The target is a DUF2384 domain-containing protein from Gammaproteobacteria.

Target sequence: MDQKISVLSIEPLGLWLYTDGKKHFLEFRHFPWFSGAPVASVFSVEPLGDDGVRWPDLDIDLHLASIQDPARYPLISQDPPVAPAVMAAAIALHDGNASRALRWLQKPAIALGGKRPVDYQDSPEHIQAVLDLIGRIEHGIQS

Starting minibinder sequence: MSERLKRLIDAYEVANYLIDKAIDYAYEGGKASQTARQALRFVEKNASKEIYEELKRVLAGFEKMTFKEKIEALKKALEILEKIREEILKELNQ

Predicted structure:
Amino acid sequence: MDQKISVLSIEPLGLWLYTDGKKHFLEFRHFPWFSGAPVASVFSVEPLGDDGVRWPDLDIDLHLASIQDPARYPLISQDPPVAPAVMAAAIALHDGNASRALRWLQKPAIALGGKRPVDYQDSPEHIQAVLDLIGRIEHGIQS
Amino acid sequence: MSERLKRLIDAYEVANYLIDKAIDYAYEGGKASQTARQALRFVEKNASKEIYEELKRVLAGFEKMTFKEKIEALKKALEILEKIREEILKELNQ
């Protein structure tokens, strides 16, 4: 199998990367470091082990999972700090796994009017709504 | 807000949590099949029969799927759950 890795083109909303035998579109909204980068640097790409890709001129390393499923493995966050009570409850919901808890806190919840739990902490009432949602999920999976 | 709509919202949140957890287990090792079955049973109890049947069809034979097939099936399951979310949003706009 040819393991060539190359950037095929740069477009207004992203770039096309050839790796793992196929093309992947890397949207700038998920990979913002490429926006405004020198073109020569964007085209200078190399393999990084068996599962990764590296841009040495930009000091960017990407895992294939982030390339294949960027919505699930986001690399950029500007989220507000998580209230201690919310973090503790979310960790407990996720069996003590802080990484899974943080990922859940970043997902929009219909029960919160479509807001993400991390964005629903601007009042004690909103914090309680997040805690109540966690509680309902816990009770739902136990019944 | 009606009790039916409240139940649909909770059904979506619980099922979405379980399918997302099953994806994590598929990548990391764990009880992906058991977790996917939990989601299916919860949807059966709390959402429409049509959505349940779609979810059941997508997850049929899950334990015997390859890793890639499991991930694809679970992602399709998330798309099916979005039909619940869309129904909720439509009713909230009424």

All structures here are computer models, and all binding effects are predicted from them rather than measured.

## Variant 1

Does the binder attach better after Tyr17→Phe, Glu28→Tyr, Ser33→Gly and Arg85→Lys? Tyr17 hydrogen-bonds to the target's Leu93 backbone and lies against Leu93, His94, Ile137 and Ile141. Glu28 pairs with target Arg100, Arg85 grazes target Ile110, and Ser33 has no steady contact.

Prediction: No, it attaches less well, and no reliable bound arrangement emerges. Losing the Glu28 salt bridge may contribute, but the four replacements cannot be judged separately.

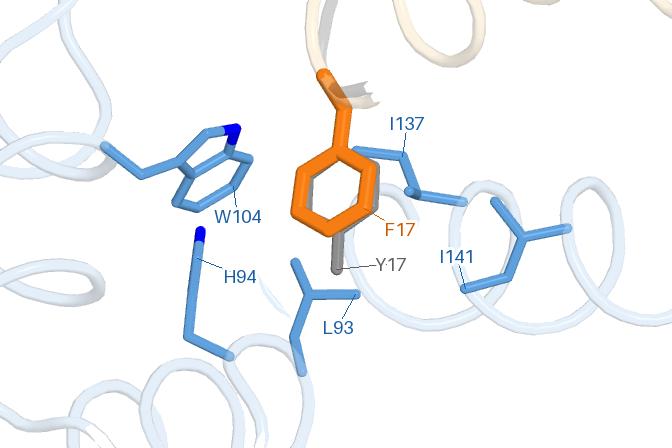
Tyr17→Phe overlaid on the earlier pose, with the old side chain gray, the new one orange, and target residues including Leu93, His94 and Trp104 blue. Each close-up shows one of several predicted models, with close polar atoms joined by dashes; only those that persist from model to model count as bonds in the text.

## Variant 2

Is there any binding benefit from Tyr17→Arg alone, which removes the ring lying against target Leu93, His94, Ile137 and Ile141?

Prediction: None. It is a large liability, and the binder's placement becomes uncertain. This mostly nonpolar patch probably offers a charged group too little compensation for shedding its water.

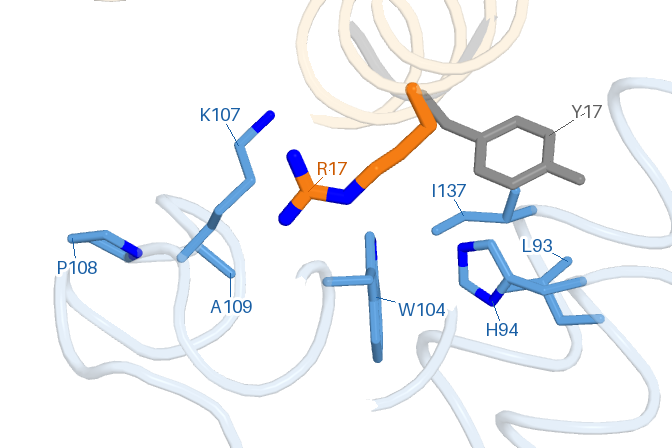
Tyr17→Arg overlaid on the earlier pose, near target Leu93, Trp104 and Lys107.

## Variant 3

Is the Glu13→Met, Tyr17→Ile variant stronger or weaker than the running best? Glu13 hydrogen-bonds to the backbone of target Ile110 and Ala111 and also touches Ala109 and Leu133, while Tyr17 fills the target's Leu93 patch.

Prediction: Much weaker, with no dependable pose. Methionine cannot reproduce the carboxylate's hydrogen bonds, and isoleucine lacks the ring's reach, so either could be responsible.

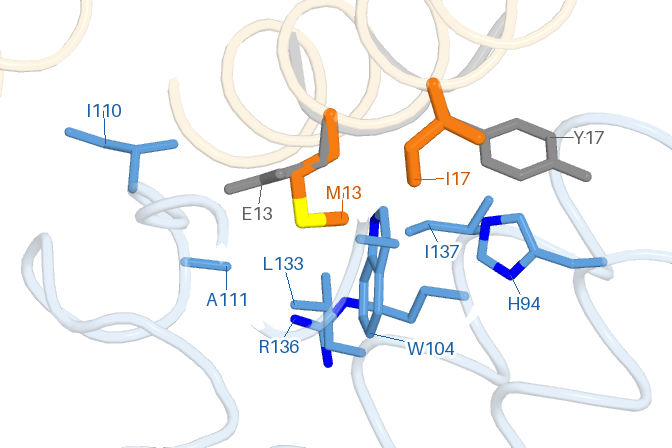
Glu13→Met and Tyr17→Ile overlaid on the earlier pose, near target His94, Ile110 and Ala111.

## Variant 4

Binder Ile9, on helix 1, rests against target Ile110 and Ala111. Does Ile9→Phe improve attachment?

Prediction: No, the binder attaches less well and has no clear position on the target. Both side chains are hydrophobic, which suggests that the ring's size or shape is the trouble.

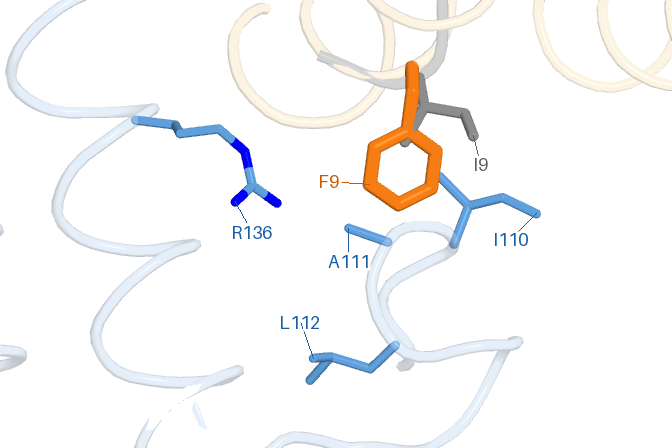
Ile9→Phe overlaid on the earlier pose, near target Ile110, Ala111 and Leu112.

## Variant 5

Binder Val14 touches target Ile137 and Gly140. Is there any benefit from Val14→Thr?

Prediction: Yes, a computed benefit, and this becomes the running best. Thr14 keeps only the Gly140 contact, while binder Tyr27 gains one with target Arg72. Threonine adds polarity with almost no change in size, but the contacts do not clearly explain the gain.

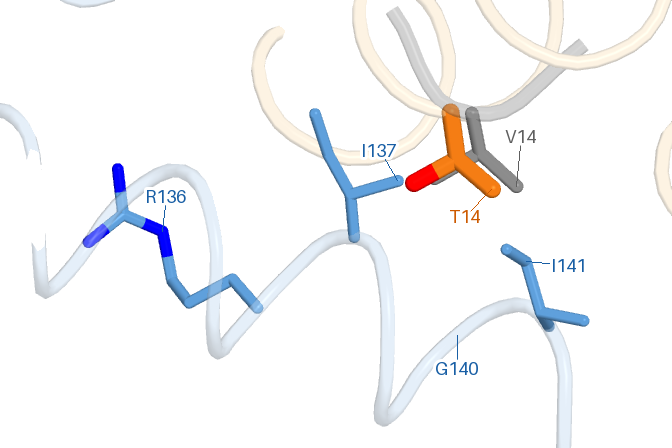
Val14→Thr beside target Ile137, Gly140 and Ile141.

## Variant 6

Do Glu13→Phe, Leu18→Met, Asp20→Ile and Tyr27→Phe make a stronger or weaker binder? On the target, Glu13 holds the Ile110 loop, Leu18 touches Ile141, Asp20 pairs with Lys107, and Tyr27 leans on Arg72.

Prediction: Far weaker, with no trustworthy bound structure. Removing two acidic groups that have specific polar partners is a plausible cause.

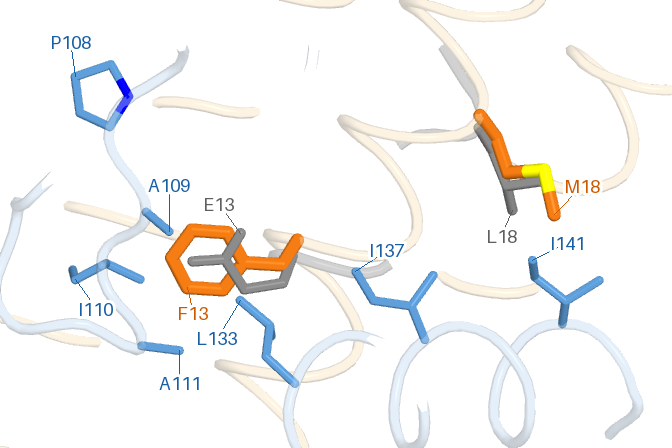
Glu13→Phe and Leu18→Met overlaid on the earlier pose, near target Ile110, Ala111 and Ile141.

## Variant 7

Does the binder attach better after Glu13→Ile, Tyr17→Leu, Asp24→Trp and Tyr27→Asp? Glu13 and Tyr17 hold the target's Ile110 loop and Leu93 patch, Asp24 forms salt bridges with target Arg72 and Arg103, and Tyr27 touches that same Arg72.

Prediction: No, it attaches far less well, and its position is unresolved. Added hydrophobic surface probably cannot make up for the missing hydrogen bonds and charge pairs.

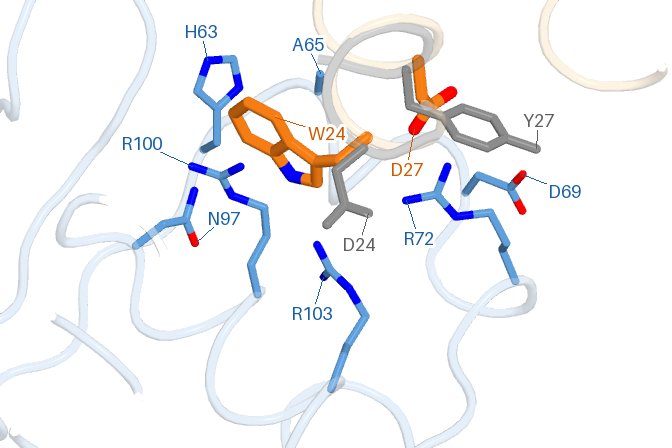
Asp24→Trp and Tyr27→Asp overlaid on the earlier pose, near target Arg72, Arg100 and Arg103.

## Variant 8

Is anything gained from Lys21→Phe, Tyr27→Ile, Glu28→Phe and Ile88→Leu? Lys21 pairs with target Asp95, and Glu28 with target Arg100 and Arg103. Tyr27 and Ile88 touch target Arg72 and Ile110, respectively.

Prediction: Nothing. The set is a large liability and yields no convincing pose. The likely cost is placing nonpolar rings where the target presents charges.

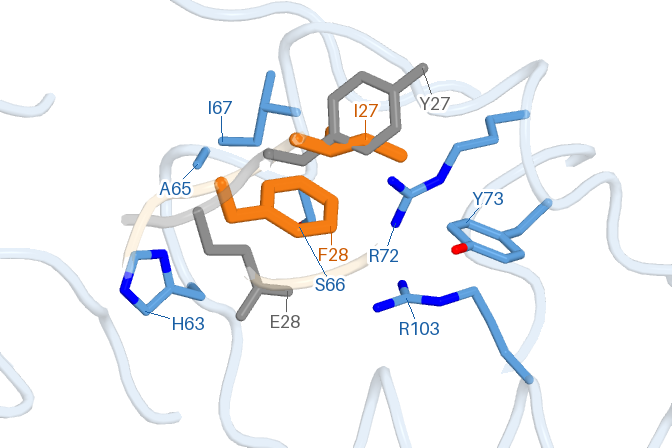
Glu28→Phe and Tyr27→Ile overlaid on the earlier pose, near target Arg72, Tyr73 and Arg103.

## Variant 9

Is the binder stronger or weaker with Tyr17→Arg, Asp24→Glu, Tyr27→Arg and Glu28→Asp? Tyr17 occupies the target's Leu93 patch, and the other three meet its cluster of Arg72, Arg100 and Arg103.

Prediction: Much weaker, without a settled placement. Arg17 is damaging on its own in variant 2 and may suffice here, so little can be inferred about the altered lengths of the acids.

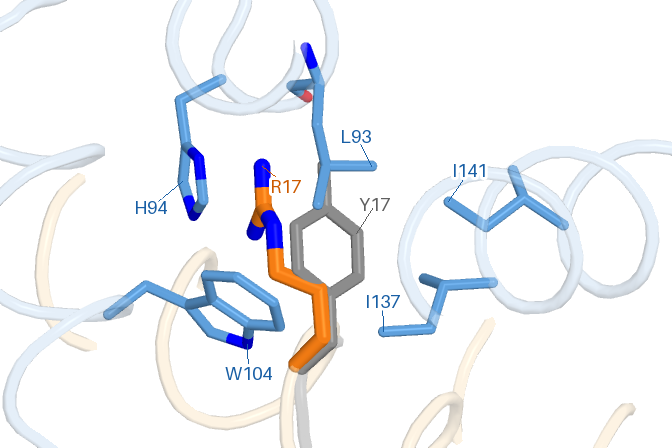
Tyr17→Arg overlaid on the earlier pose, among target Leu93, His94 and Ile137.

## Variant 10

Tyr17 hydrogen-bonds to the target's Leu93 backbone, and Lys21 pairs with target Asp95. Is attachment better after Tyr17→Phe and Lys21→Arg?

Prediction: Yes, it attaches better, and both replacements are carried forward. Phe17 keeps the ring's packing partners and adds target Trp104. Arg21 retains the salt bridge and takes over hydrogen bonding to the Leu93 backbone. That handover may explain why Phe17 fares better here than in variant 1, although the accompanying replacements also differ.

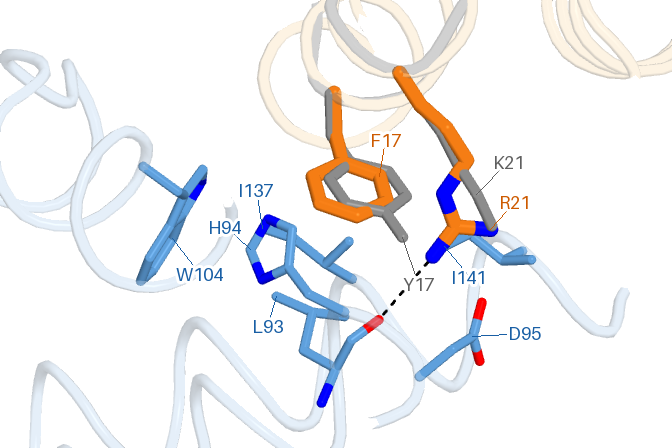
Tyr17→Phe and Lys21→Arg near target Leu93, Asp95 and Trp104, with the old binder overlaid on the new pose.

## Variant 11

Phe17 sits among the target's Leu93, Trp104 and their neighbours, and the backbone of Tyr27 now hydrogen-bonds to target Ser66. Is there any benefit from Phe17→Tyr with Tyr27→Lys?

Prediction: None, the pair is a large liability. Tyr17 regains its Leu93 bond but loses Trp104, and Lys27 has no steady partner. New contacts from binder Phe67 to target Asp61 and Leu62 do not compensate. The hydroxyl may compete with binder Arg21, or lysine may be unwelcome near the target's arginines.

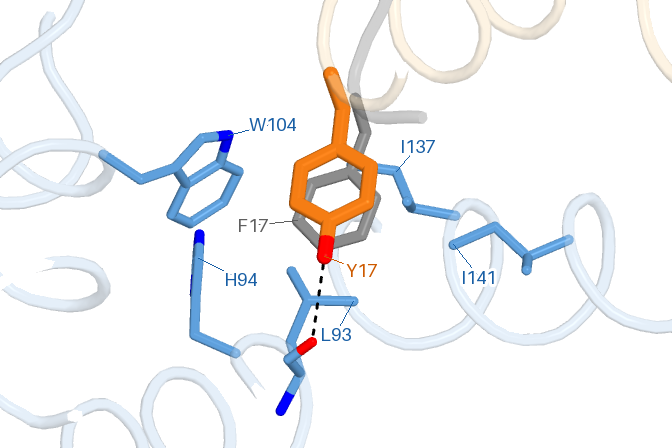
Phe17→Tyr among target Leu93, His94 and Trp104.

## Variant 12

Do Lys6→Glu, Ala26→Ile, Tyr27→Glu and Phe67→Tyr give a stronger or weaker binder? Lys6 has no lasting contact. On the target, Ala26 brushes His63, Tyr27 bonds to Ser66, and Phe67 rests on Asp51 and His63.

Prediction: Weaker. The binder shifts, and none of the new residues holds the target steadily. Binder Asp24 gains a salt bridge to target Arg100, but Phe17, Tyr25 and Glu28 lose target Trp104, Arg100 and Arg103, respectively. The cost may therefore be indirect.

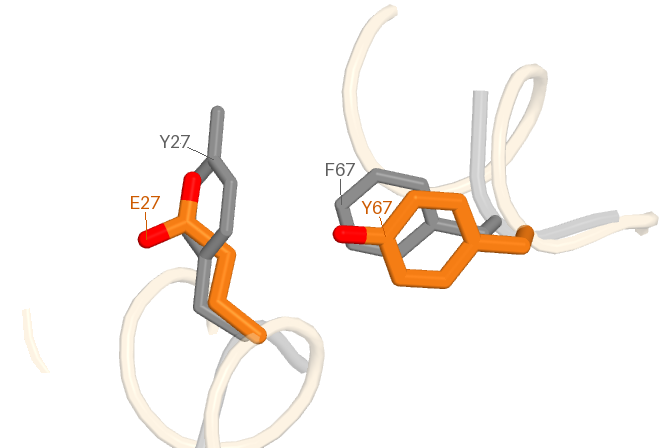
Phe67→Tyr and Tyr27→Glu, with the old binder overlaid on the new pose and no target residue near enough to draw.

## Variant 13

Phe42, on helix 2, touches target Gly140, and Phe67, on helix 4, touches target Asp51 and His63. Does the binder attach better after Phe42→Ile and Phe67→Asn?

Prediction: Yes, and this becomes the running best. Ile42 only grazes Gly140, and Asn67 has no steady contact. In the shifted pose, binder Glu13, Thr14 and Asp20 reach target Ile137, Ile141 and Arg72, while Phe17, Tyr25 and Tyr27 release target Trp104, Arg100 and Ser66. Removing peripheral bulk may let helix 1 settle more favorably.

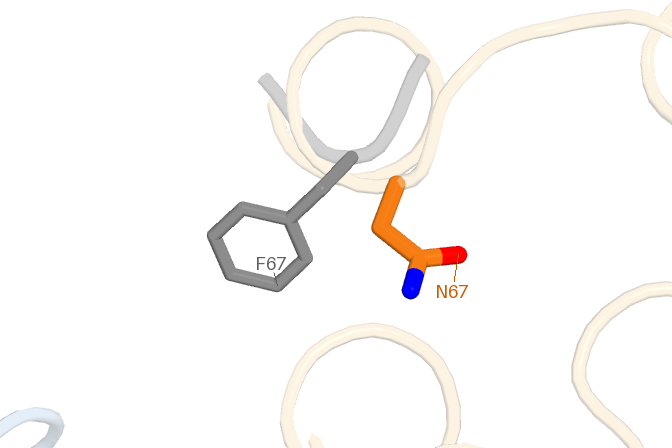
Phe67→Asn, with the old binder overlaid on the new pose and no target residue within drawing range.

## Variant 14

Binder Leu89, on helix 4, lies against target Ile110. Does Leu89→Glu bring any benefit?

Prediction: No benefit, no harm, so the running best stays. Glu89 still touches Ile110, and binder Arg85 joins it. Glutamate's methylene groups probably supply enough nonpolar surface here.

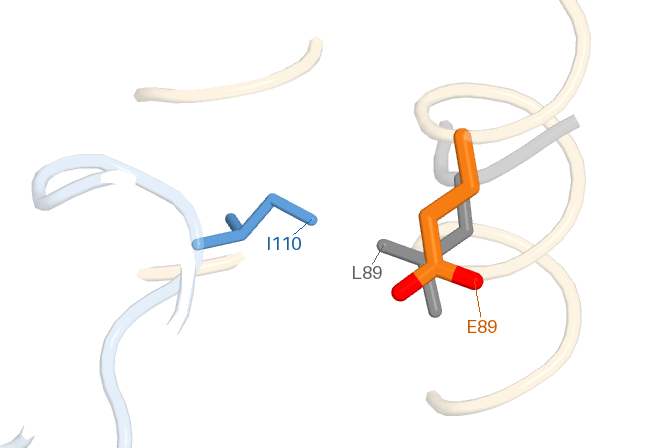
Leu89→Glu beside target Ile110.

## Variant 15

Asn16 skims target Lys107, and Leu18 rests on target Ile141. Is the Asn16→Arg, Leu18→Tyr variant stronger or weaker?

Prediction: Weaker. Arg16 hydrogen-bonds to the target's Pro108 backbone, but Tyr18 loses Ile141. Despite some new contacts elsewhere, binder Glu13 loses packing against target Ile110 and Ile137, and Thr14 against target Gly140. Either larger side chain could be unsettling helix 1.

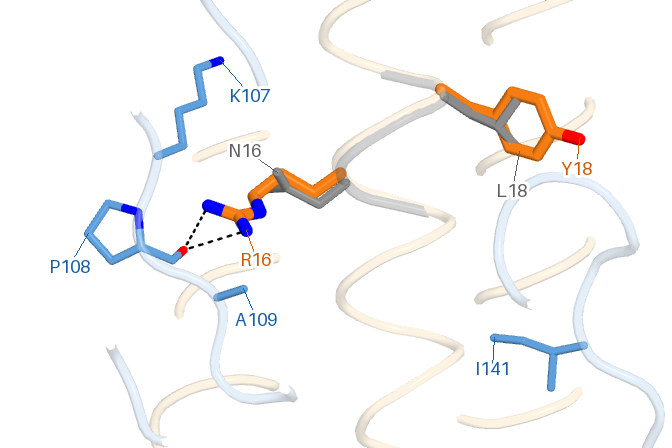
Asn16→Arg and Leu18→Tyr near target Lys107, Pro108 and Ile141.

## Variant 16

Is attachment better after Ala26→Ile, Tyr27→Glu, Ala32→Ser and Leu89→Glu? Neither alanine has a steady contact, Tyr27 now bonds to target Asp69 and leans on Tyr73, and Leu89 touches target Ile110.

Prediction: Yes, it attaches better, and all four are kept. Among them only Glu89 holds the target, still at Ile110. Binder Tyr25 gains a hydrogen bond to target Asp95, while Asp20 loses target Arg72 and Arg103, and binder Ile23 loses Arg72. These contacts leave the gain unexplained. Ile26 and Glu27 also appear in the unfavorable variant 12, so context probably matters.

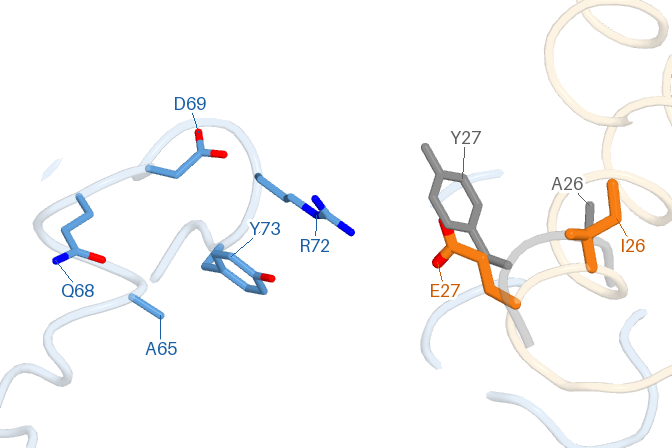
Tyr27→Glu and Ala26→Ile near target Asp69, Arg72 and Tyr73.

## Variant 17

Tyr12 lies against target Ile110, and Glu28 pairs with target Arg100. Is there any benefit from Tyr12→Leu with Glu28→Trp?

Prediction: None. They are a large liability. Both new residues touch the same partners, but the salt bridge disappears, as does the bond from binder Tyr25 to target Asp95. Packing against Arg100 may be a poor substitute for pairing with its charge, though Leu12 could share the blame.

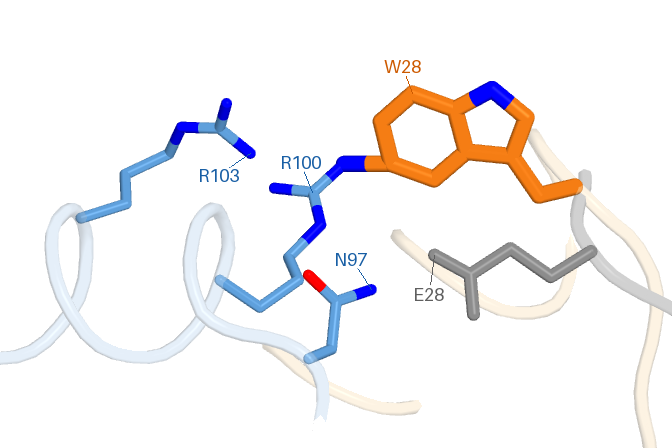
Glu28→Trp near target Asn97, Arg100 and Arg103.

## Variant 18

Do Arg21→Gln, Asp24→Leu, Tyr25→Ala and Glu89→Ile strengthen or weaken the running best? On the target, Arg21 holds Leu93 and Asp95, Asp24 touches Arg100 and pairs with Arg103, Tyr25 bonds to Asp95, and Glu89 touches Ile110.

Prediction: They weaken it greatly. Gln21 merely brushes target His94, Leu24 keeps only Arg100, Ala25 has no steady partner, and Ile89 stays on Ile110. Dismantling the polar network around Asp95 and Arg103 is the likeliest cause.

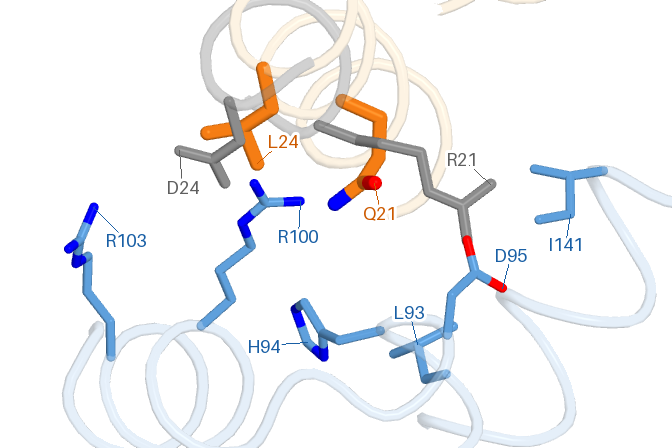
Arg21→Gln and Asp24→Leu near target His94, Asp95, Arg100 and Arg103.

## Variant 19

Phe17 lies against target Leu93, His94, Ile137 and Ile141, while Ser32 has no steady contact. Does the binder attach better after Phe17→Tyr and Ser32→Ala?

Prediction: No, it attaches less well. Tyr17 keeps those partners and bonds to the Leu93 backbone, and binder Asp20 gains a salt bridge to target Arg103, so the contacts alone do not explain the decline. With binder Arg21 already serving that backbone, burying a hydroxyl may cost more than it returns, although Ala32 cannot be excluded.

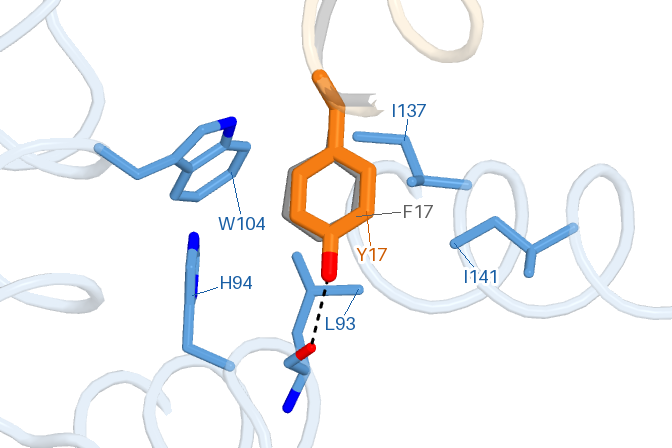
Phe17→Tyr among target Leu93, His94, Ile137 and Ile141.

## Which design comes out best?

Variant 16 does, with a confidently modelled interface and predicted binding far better than the start. It carries Val14→Thr, Tyr17→Phe, Lys21→Arg, Ala26→Ile, Tyr27→Glu, Ala32→Ser, Phe42→Ile, Phe67→Asn and Leu89→Glu.

Final sequence: MSERLKRLIDAYETANFLIDRAIDYIEEGGKSSQTARQALRIVEKNASKEIYEELKRVLAGFEKMTNKEKIEALKKALEILEKIREEIEKELNQ

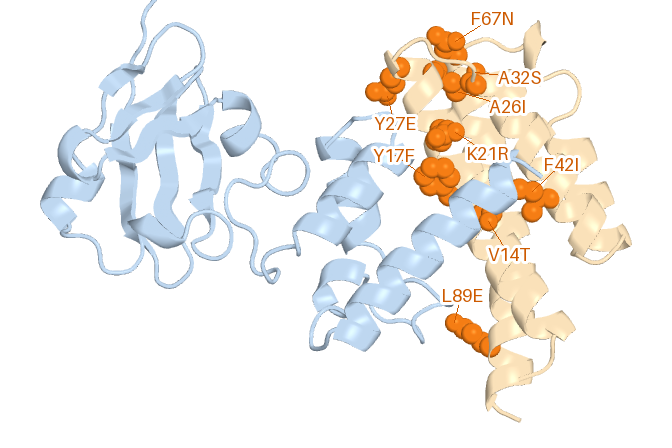
The final complex, with the target pale blue, the binder pale orange, and side chains that differ from the start as orange spheres.

## What does this target want from a binder?

The predictions favor an interface carried by helix 1. Its centre is an aromatic ring at position 17 against target Leu93, His94, Ile137 and Ile141, preferably phenylalanine accompanied by Arg21, which engages the target's Leu93 backbone and Asp95. Nearby, threonine is favored over valine at position 14, facing target Gly140, and Leu18 covers target Ile141.

At one end, binder Glu13 hydrogen-bonds to the backbone of target Ile110 and Ala111, while binder Ile9, Tyr12, Ile88 and either leucine or glutamate at 89 surround Ile110. The binder's acids Asp10, Asp20, Asp24 and Glu28 meet target Arg136, Lys107, Arg103 and Arg100, respectively.

The predictions disfavor arginine at 17 and phenylalanine at 9, each tested alone. Less certainly, because the evidence comes from combined replacements, they favor dropping the rings at 42 and 67, and argue against Tyr17 alongside Arg21 and against hydrophobic substitutes for the charged residues at 13, 20, 21, 24 and 28.